A helical minibinder against the chi subunit of DNA polymerase III

A tryptophan on a short helix is the most distinctive residue of this site on the chi subunit of DNA polymerase III from Pseudomonadota. Beside it lie a loop bearing a phenylalanine and several acidic side chains. All structures and binding effects described here came from evaluating computer models of the interface, and none was measured.

Target sequence: MTQVDFYLLGDGGDDDRNRLACRLIDKAFRLHRRIYVYAGSDEDATRLDQLLWTFNPGSFVPHELNLGQDAQETPVIIGCQEPPGAFTDVLVSLAAEVPPFFSRFERVAEVVGGSEAEKAQARERFRFYRDRGYQLETHTL

Starting binder, 68 residues: MSKEEKYELIKLFKEAFQEFINYYKPRVSRKELKELFKEYYEEARKIAIRFGVDRQVERLYKAMDALI

Computed backbone of the complex, before any changes:
Amino acid sequence: MTQVDFYLLGDGGDDDRNRLACRLIDKAFRLHRRIYVYAGSDEDATRLDQLLWTFNPGSFVPHELNLGQDAQETPVIIGCQEPPGAFTDVLVSLAAEVPPFFSRFERVAEVVGGSEAEKAQARERFRFYRDRGYQLETHTL
Amino acid sequence: MSKEEKYELIKLFKEAFQEFINYYKPRVSRKELKELFKEYYEEARKIAIRFGVDRQVERLYKAMDALI
Repeated sequence: MTQVDFYLLGDGGDDDRNRLACRLIDKAFRLHRRIYVYAGSDEDATRLDQLLWTFNPGSFVPHELNLGQDAQETPVIIGCQEPPGAFTDVLVSLAAEVPPFFSRFERVAEVVGGSEAEKAQARERFRFYRDRGYQLETHTL
Repeated sequence: MSKEEKYELIKLFKEAFQEFINYYKPRVSRKELKELFKEYYEEARKIAIRFGVDRQVERLYKAMDALI
């Protein structure tokens, strides 16, 4: 059954949320996990793709944008649509709503931004998982 | 080339691009740095094509150039 973890930022902005996501992606990649990153839009996916190349000069995470290609060998895919079929391990979500395909993943990392609007959206996502009986944990970083 | 070998090659490109930028950044104007980095990338691209990593190396170049 899918395990869901919420990662909370304090009063950080969008860049802090995206950098937290990059750190989580990097950690999961170093643990040899396959990661699908669900962005809220093509613009958000592109911004995260660019940041993941450069967020930490000492790190390297191979990744691609989800363009409908065969991604079976790529460890990290970033997109705003349904993930490639081989991705069932880790879902990192930056979207406002619960990803419709979340339950096919072993783990979901929900990244919560620092704005009041982002927190309100995250409370709705948390309620969604809680009301359906998923394992939930909350982490403050 | 295996996927692991491709990833190691792309990592080497990232390291080379970073070293190039670090060397020239205090020595030339921002405009000159972008021009030199583009020329450096054009040579790197020829190698990247031969090893099937040119798509990722182009994305890496664009990301790093945007920070100059």

The tryptophan, target W53, was contacted by I10 and K14 from the binder's first helix and by Q56, R59, L60 and A63 from its third. K14 hydrogen-bonded to the target backbone at W53, N56 and S59, while binder R55 and R59 formed salt bridges with target E64 and D49, respectively. Each mutant was made from the current lead, initially this design, and compared with it. Substitutions always refer to the binder.

K11F was predicted to weaken binding. The lysine had lain against target F60. An aromatic ring might seem a natural partner there, but the mutant could not be placed reliably on the target, and the original contact did not explain the loss.

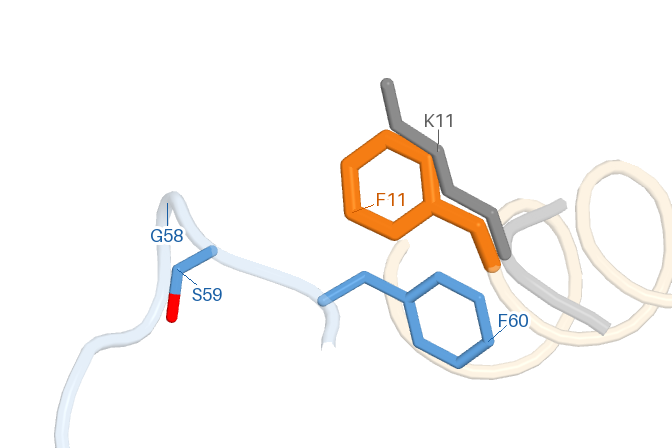
K11F near target G58, S59 and F60, with the old side chain in gray, the new one in orange and target residues in blue. Only one of the repeated predictions is pictured each time, with dashes for its possible hydrogen bonds; the text follows the consensus of the predictions, so the two can differ.

With K14Y+R55I+Q56E, the modelled interface deteriorated, and no dependable pose emerged. The mutant gave up the lysine that bonded to the target backbone and the arginine that paired with target E64. It also put a negative charge near that glutamate. Any of these could have been responsible.

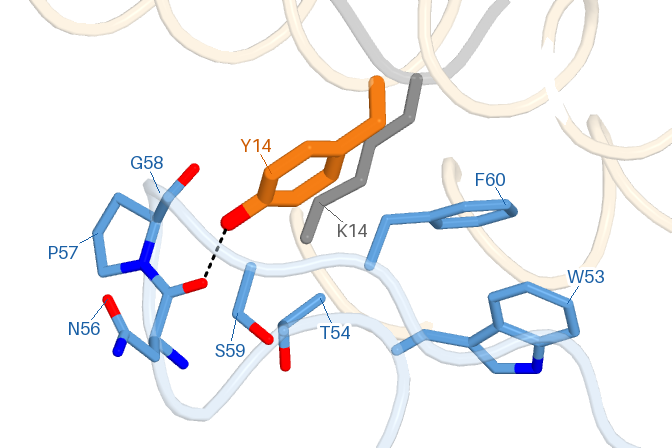
K14Y beside target W53, T54 and the loop from N56 to F60.

E35K was predicted to be tolerated. Neither side chain at this position in the second helix made steady contact with the target, which probably explained why reversing the charge mattered so little. The substitution was not kept.

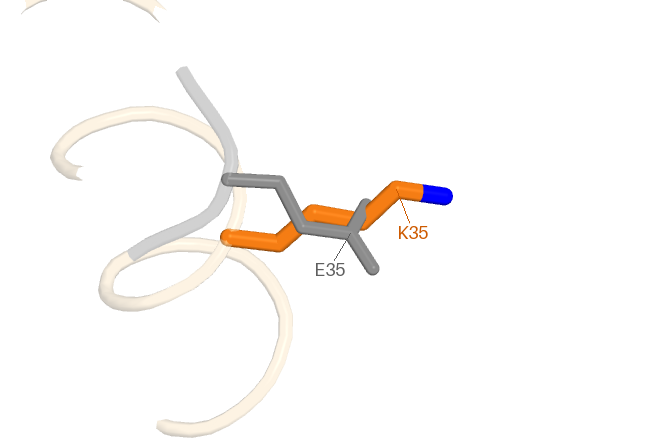
E35K, with no target residue close enough to be drawn.

Q56K was expected to reduce affinity. The glutamine had rested on target W53 and hydrogen-bonded to the backbone of H63. Lysine cannot reproduce an amide's ability to both donate and accept hydrogen bonds, but the mutant's placement was too uncertain to reveal the cause.

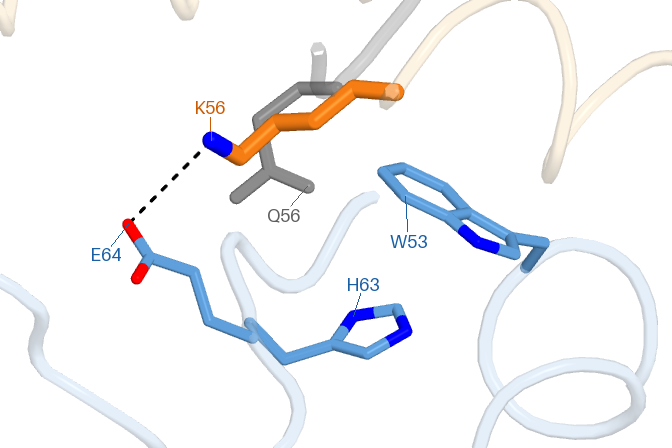
Q56K among target W53, H63 and E64.

Predicted binding was weaker for Y7F+Q56Y+A63I, which had no trustworthy pose. Binder Y7 had packed on target P62 and P75 and bonded to the backbone of E73, and phenylalanine lacks its hydroxyl. The other substitutions added bulk next to target W53, where the small A63 had also touched Q50. A lost bond and crowding were both plausible causes.

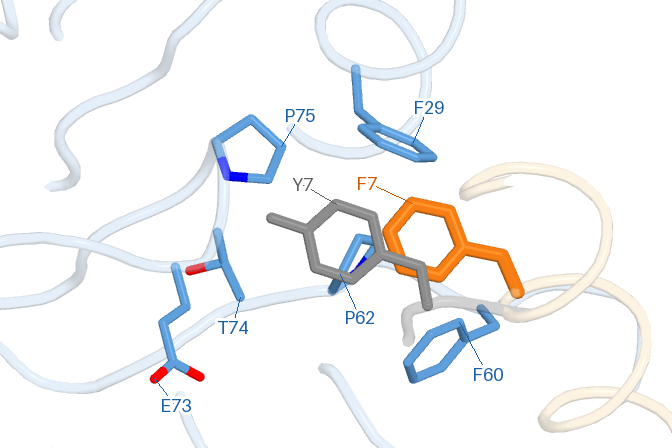
Y7F with target F29, F60, P62, E73, T74 and P75.

F20T left predicted binding essentially unchanged. Although it exchanged a large ring in the first helix for a small polar group, neither residue engaged the target consistently. The current lead stayed in place.

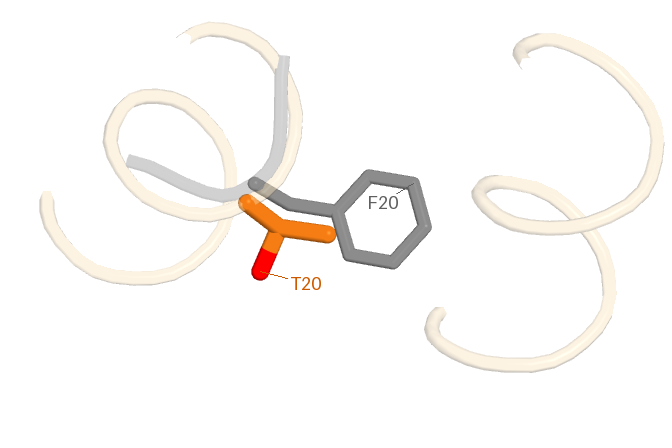
F20T, with no target residue near enough to show.

R59V was predicted to be damaging, and the complex could no longer be modelled with confidence. Arginine had done double duty, laying its long side chain on target W53 and pairing its charge with D49. Valine has neither the reach nor the charge, a likely reason for the decline.

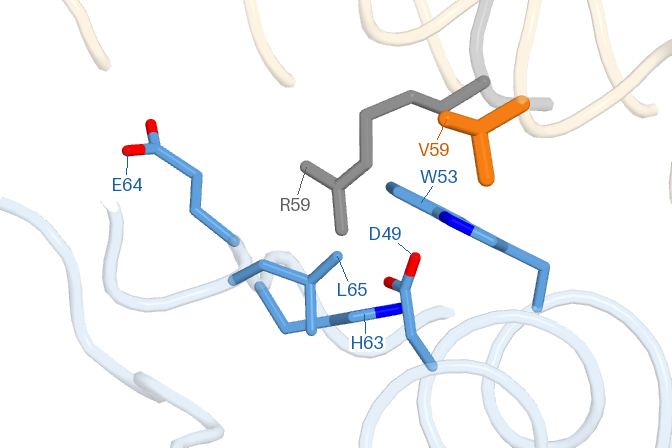
R59V with target D49, W53, H63, E64 and L65.

M64L was predicted to be neutral. Methionine in the third helix had only grazed target T54, whereas leucine settled against it. The added contact brought no clear benefit, and the substitution was not retained.

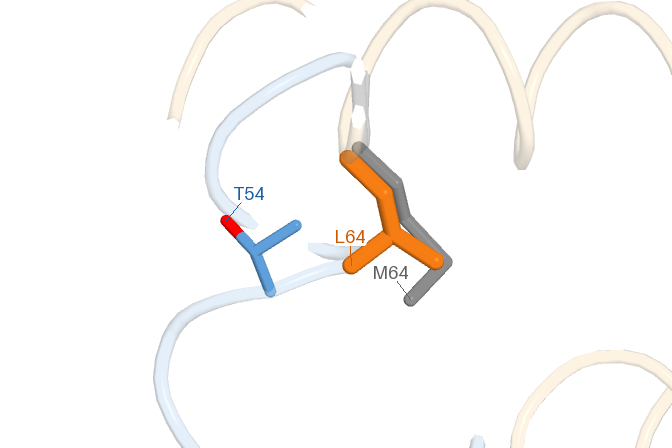
M64L next to target T54.

For F51Y, the modelled interface was about as good as before. This second-helix position made no lasting target contact with either ring. Elsewhere, binder K3 gained a hydrogen bond to the backbone of target E73, but the current lead was not displaced.

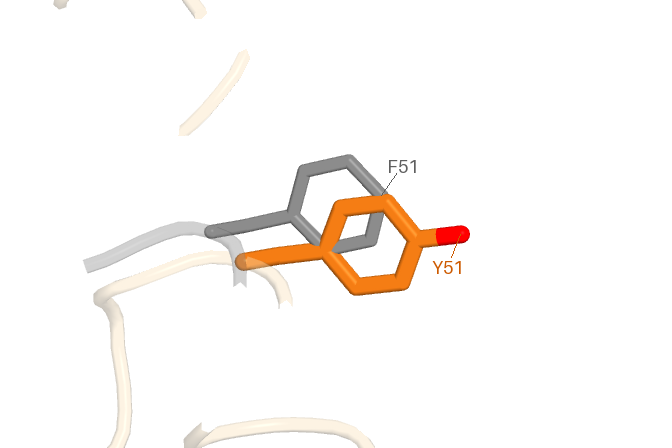
F51Y, with no target residue within drawing range.

R55Y+L60V+M64T was predicted to weaken binding and yielded no reliable pose. It removed the charge that paired with target E64, shortened the leucine lying on W53 and put a smaller residue near T54. Valine and threonine are also poorer helix formers than the residues they replaced, so the third helix itself may have suffered.

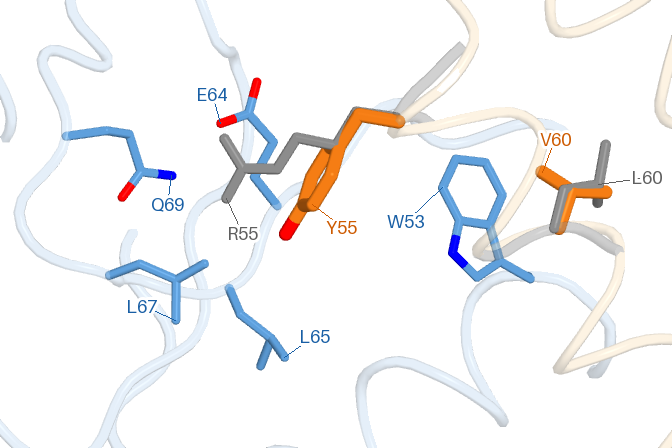
R55Y and L60V with target W53, E64, L65, L67 and Q69.

Q56F was predicted to be tolerated. The ring kept contact with target W53 and reached E73 and T74, although the bond to H63 was lost. Binder Y7 also gained packing on target F60, and R55 a salt bridge with E73. These gains may have offset the missing bond in a way that lysine at this position could not. The current lead kept its glutamine.

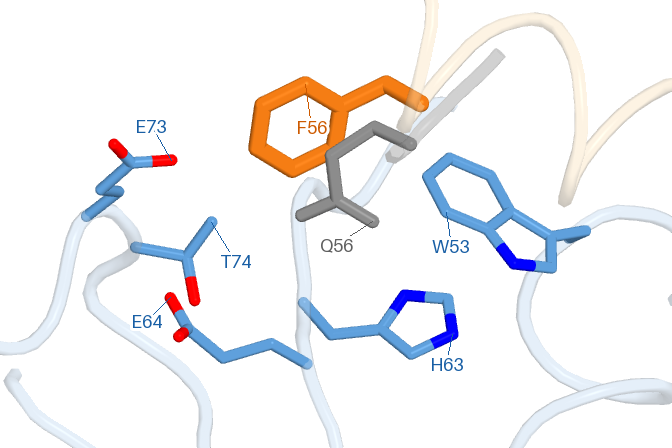
Q56F with target W53, H63, E64, E73 and T74.

The modelled interface deteriorated with R59Q+L60Q+A63P, and the binder's position became uncertain. All the original residues had touched target W53. The mutant lost the charge facing D49, made a hydrophobic contact residue polar and introduced a proline likely to distort the helix. Their separate costs were unknown.

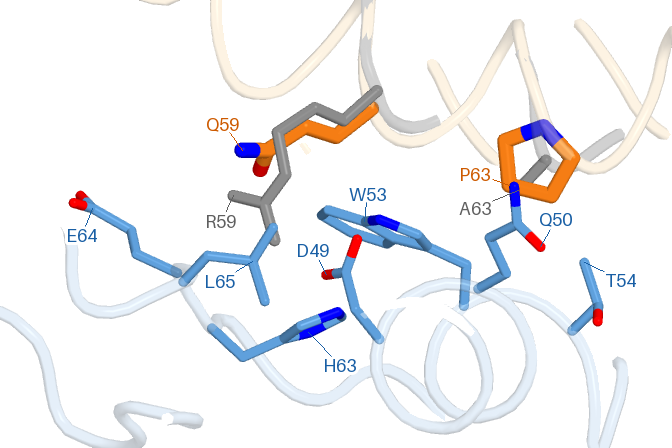
R59Q and A63P, laid onto the earlier design's pose, with target D49, Q50, W53, T54, H63, E64 and L65.

K3R+R59K+A63N was expected to reduce affinity, and it too lacked a credible pose. Charge was conserved at binder position 3, which had touched target E73, and at position 59. Lysine, however, lacks the flat guanidinium group that suits both a carboxylate and a tryptophan, and asparagine may have fitted poorly where alanine met target Q50 and W53.

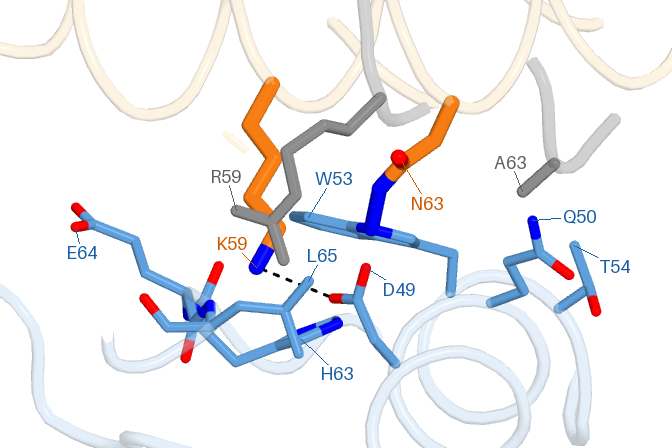
R59K and A63N with target D49, Q50, W53, T54, H63, E64 and L65.

Y7M made predicted binding weaker. No reliable pose was found, but flexible methionine presumably substituted poorly for a rigid ring that had packed on target P62 and P75, and it had no hydroxyl to offer E73.

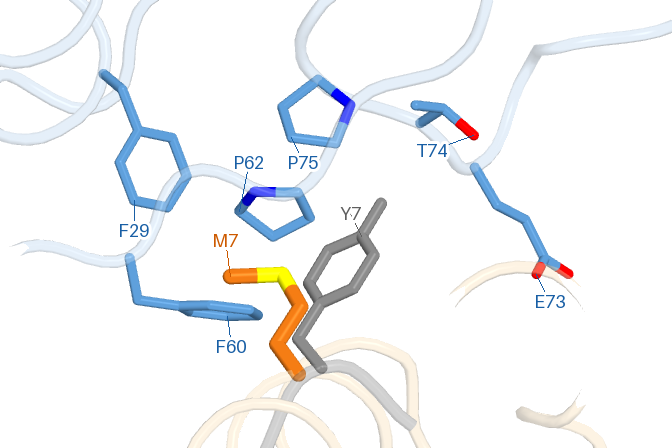
Y7M with target F29, F60, P62, E73, T74 and P75.

K11F+E15Q+E35K was predicted to strengthen binding greatly and became the current lead. Where lysine had touched only target F60, binder F11 spread across G58, S59 and F60. Binder Y7 gained packing on F60 and K14 on P57, while Q56 left W53 and H63 to hydrogen-bond with E64. Positions 15 and 35 had no steady target contact before or after.

Alone, K11F had been unfavorable and E35K neutral, and E15Q was never tried separately, so no single substitution could take the credit. Replacing the glutamates may have offset the loss of the lysine's positive charge near an acidic site, allowing the ring to settle on the loop.

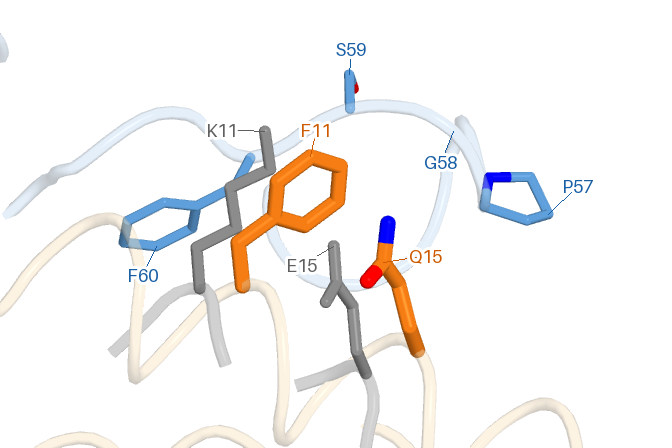
K11F and E15Q beside target P57, G58, S59 and F60.

Y7L+R55K+A63K was predicted to be severely damaging. In the current lead, Y7 packed on target F60 and P62, R55 paired with E64, and A63 sat against W53. The mutant adopted a different pose in which none of the new residues held steady contact. A long lysine in alanine's place may have forced the move, although the smaller residue at position 7 or the altered salt-bridge partner could also have contributed.

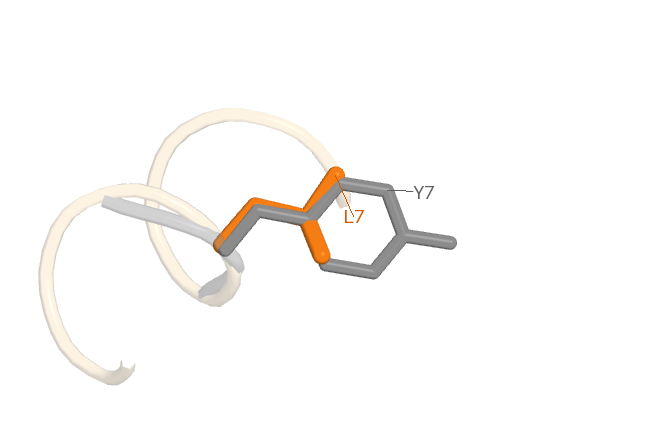
Y7L, with the old binder laid onto the new pose and no target residue close enough to be drawn.

M64L, now made in the lead carrying F11, was expected to enhance affinity and was kept. Leucine again turned a glancing contact with target T54 into proper packing, and this time binder Q18 also gained a hydrogen bond to the backbone of target P57. Since the same substitution had been neutral earlier, its value apparently depended on how the rest of the binder was seated.

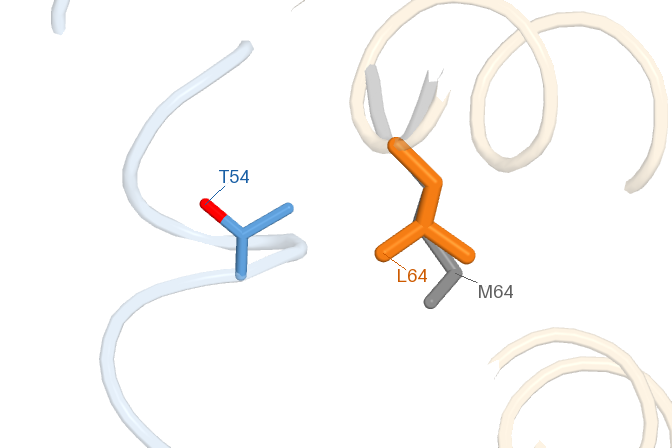
M64L beside target T54.

This mutant was the best design overall. It carried K11F+E15Q+E35K+M64L, had a confidently modelled interface and was predicted to bind far more strongly than the starting design.

Final binder: MSKEEKYELIFLFKQAFQEFINYYKPRVSRKELKKLFKEYYEEARKIAIRFGVDRQVERLYKALDALI

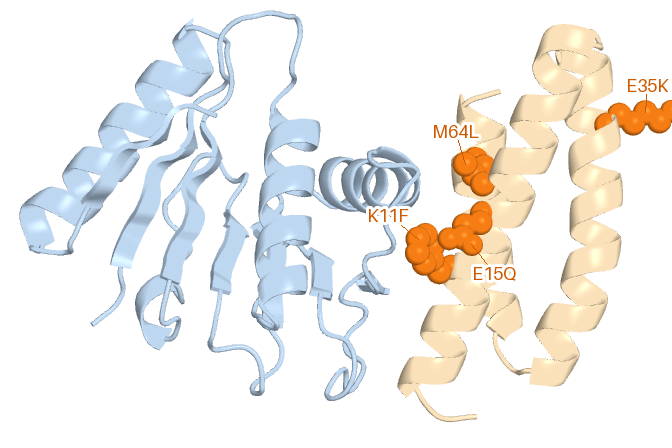
The final complex, with the target in pale blue, the binder in pale orange and side chains that differ from the start as orange spheres.

The predictions favored a binder that surrounds target W53 with I10, R59, L60 and a small A63, and covers T54 with leucines at positions 64 and 67. They favored tyrosine at position 7 against target F60 and P62, with K14 and Q18 bonding to the backbone in and beside the neighboring loop. Phenylalanine at position 11 suited that loop only in the company of E15Q+E35K. Arginines at 55 and 59 served the acidic E64 and D49, and position 56 accepted glutamine or phenylalanine.

The models argued against methionine at position 7, lysine at 56 and valine at 59. Replacing K14, R55, L60 or A63 also looked risky, although these were only changed in groups. Isolated substitutions away from the interface made little predicted difference, and those at positions 11 and 64 had to be judged together with the rest of the sequence.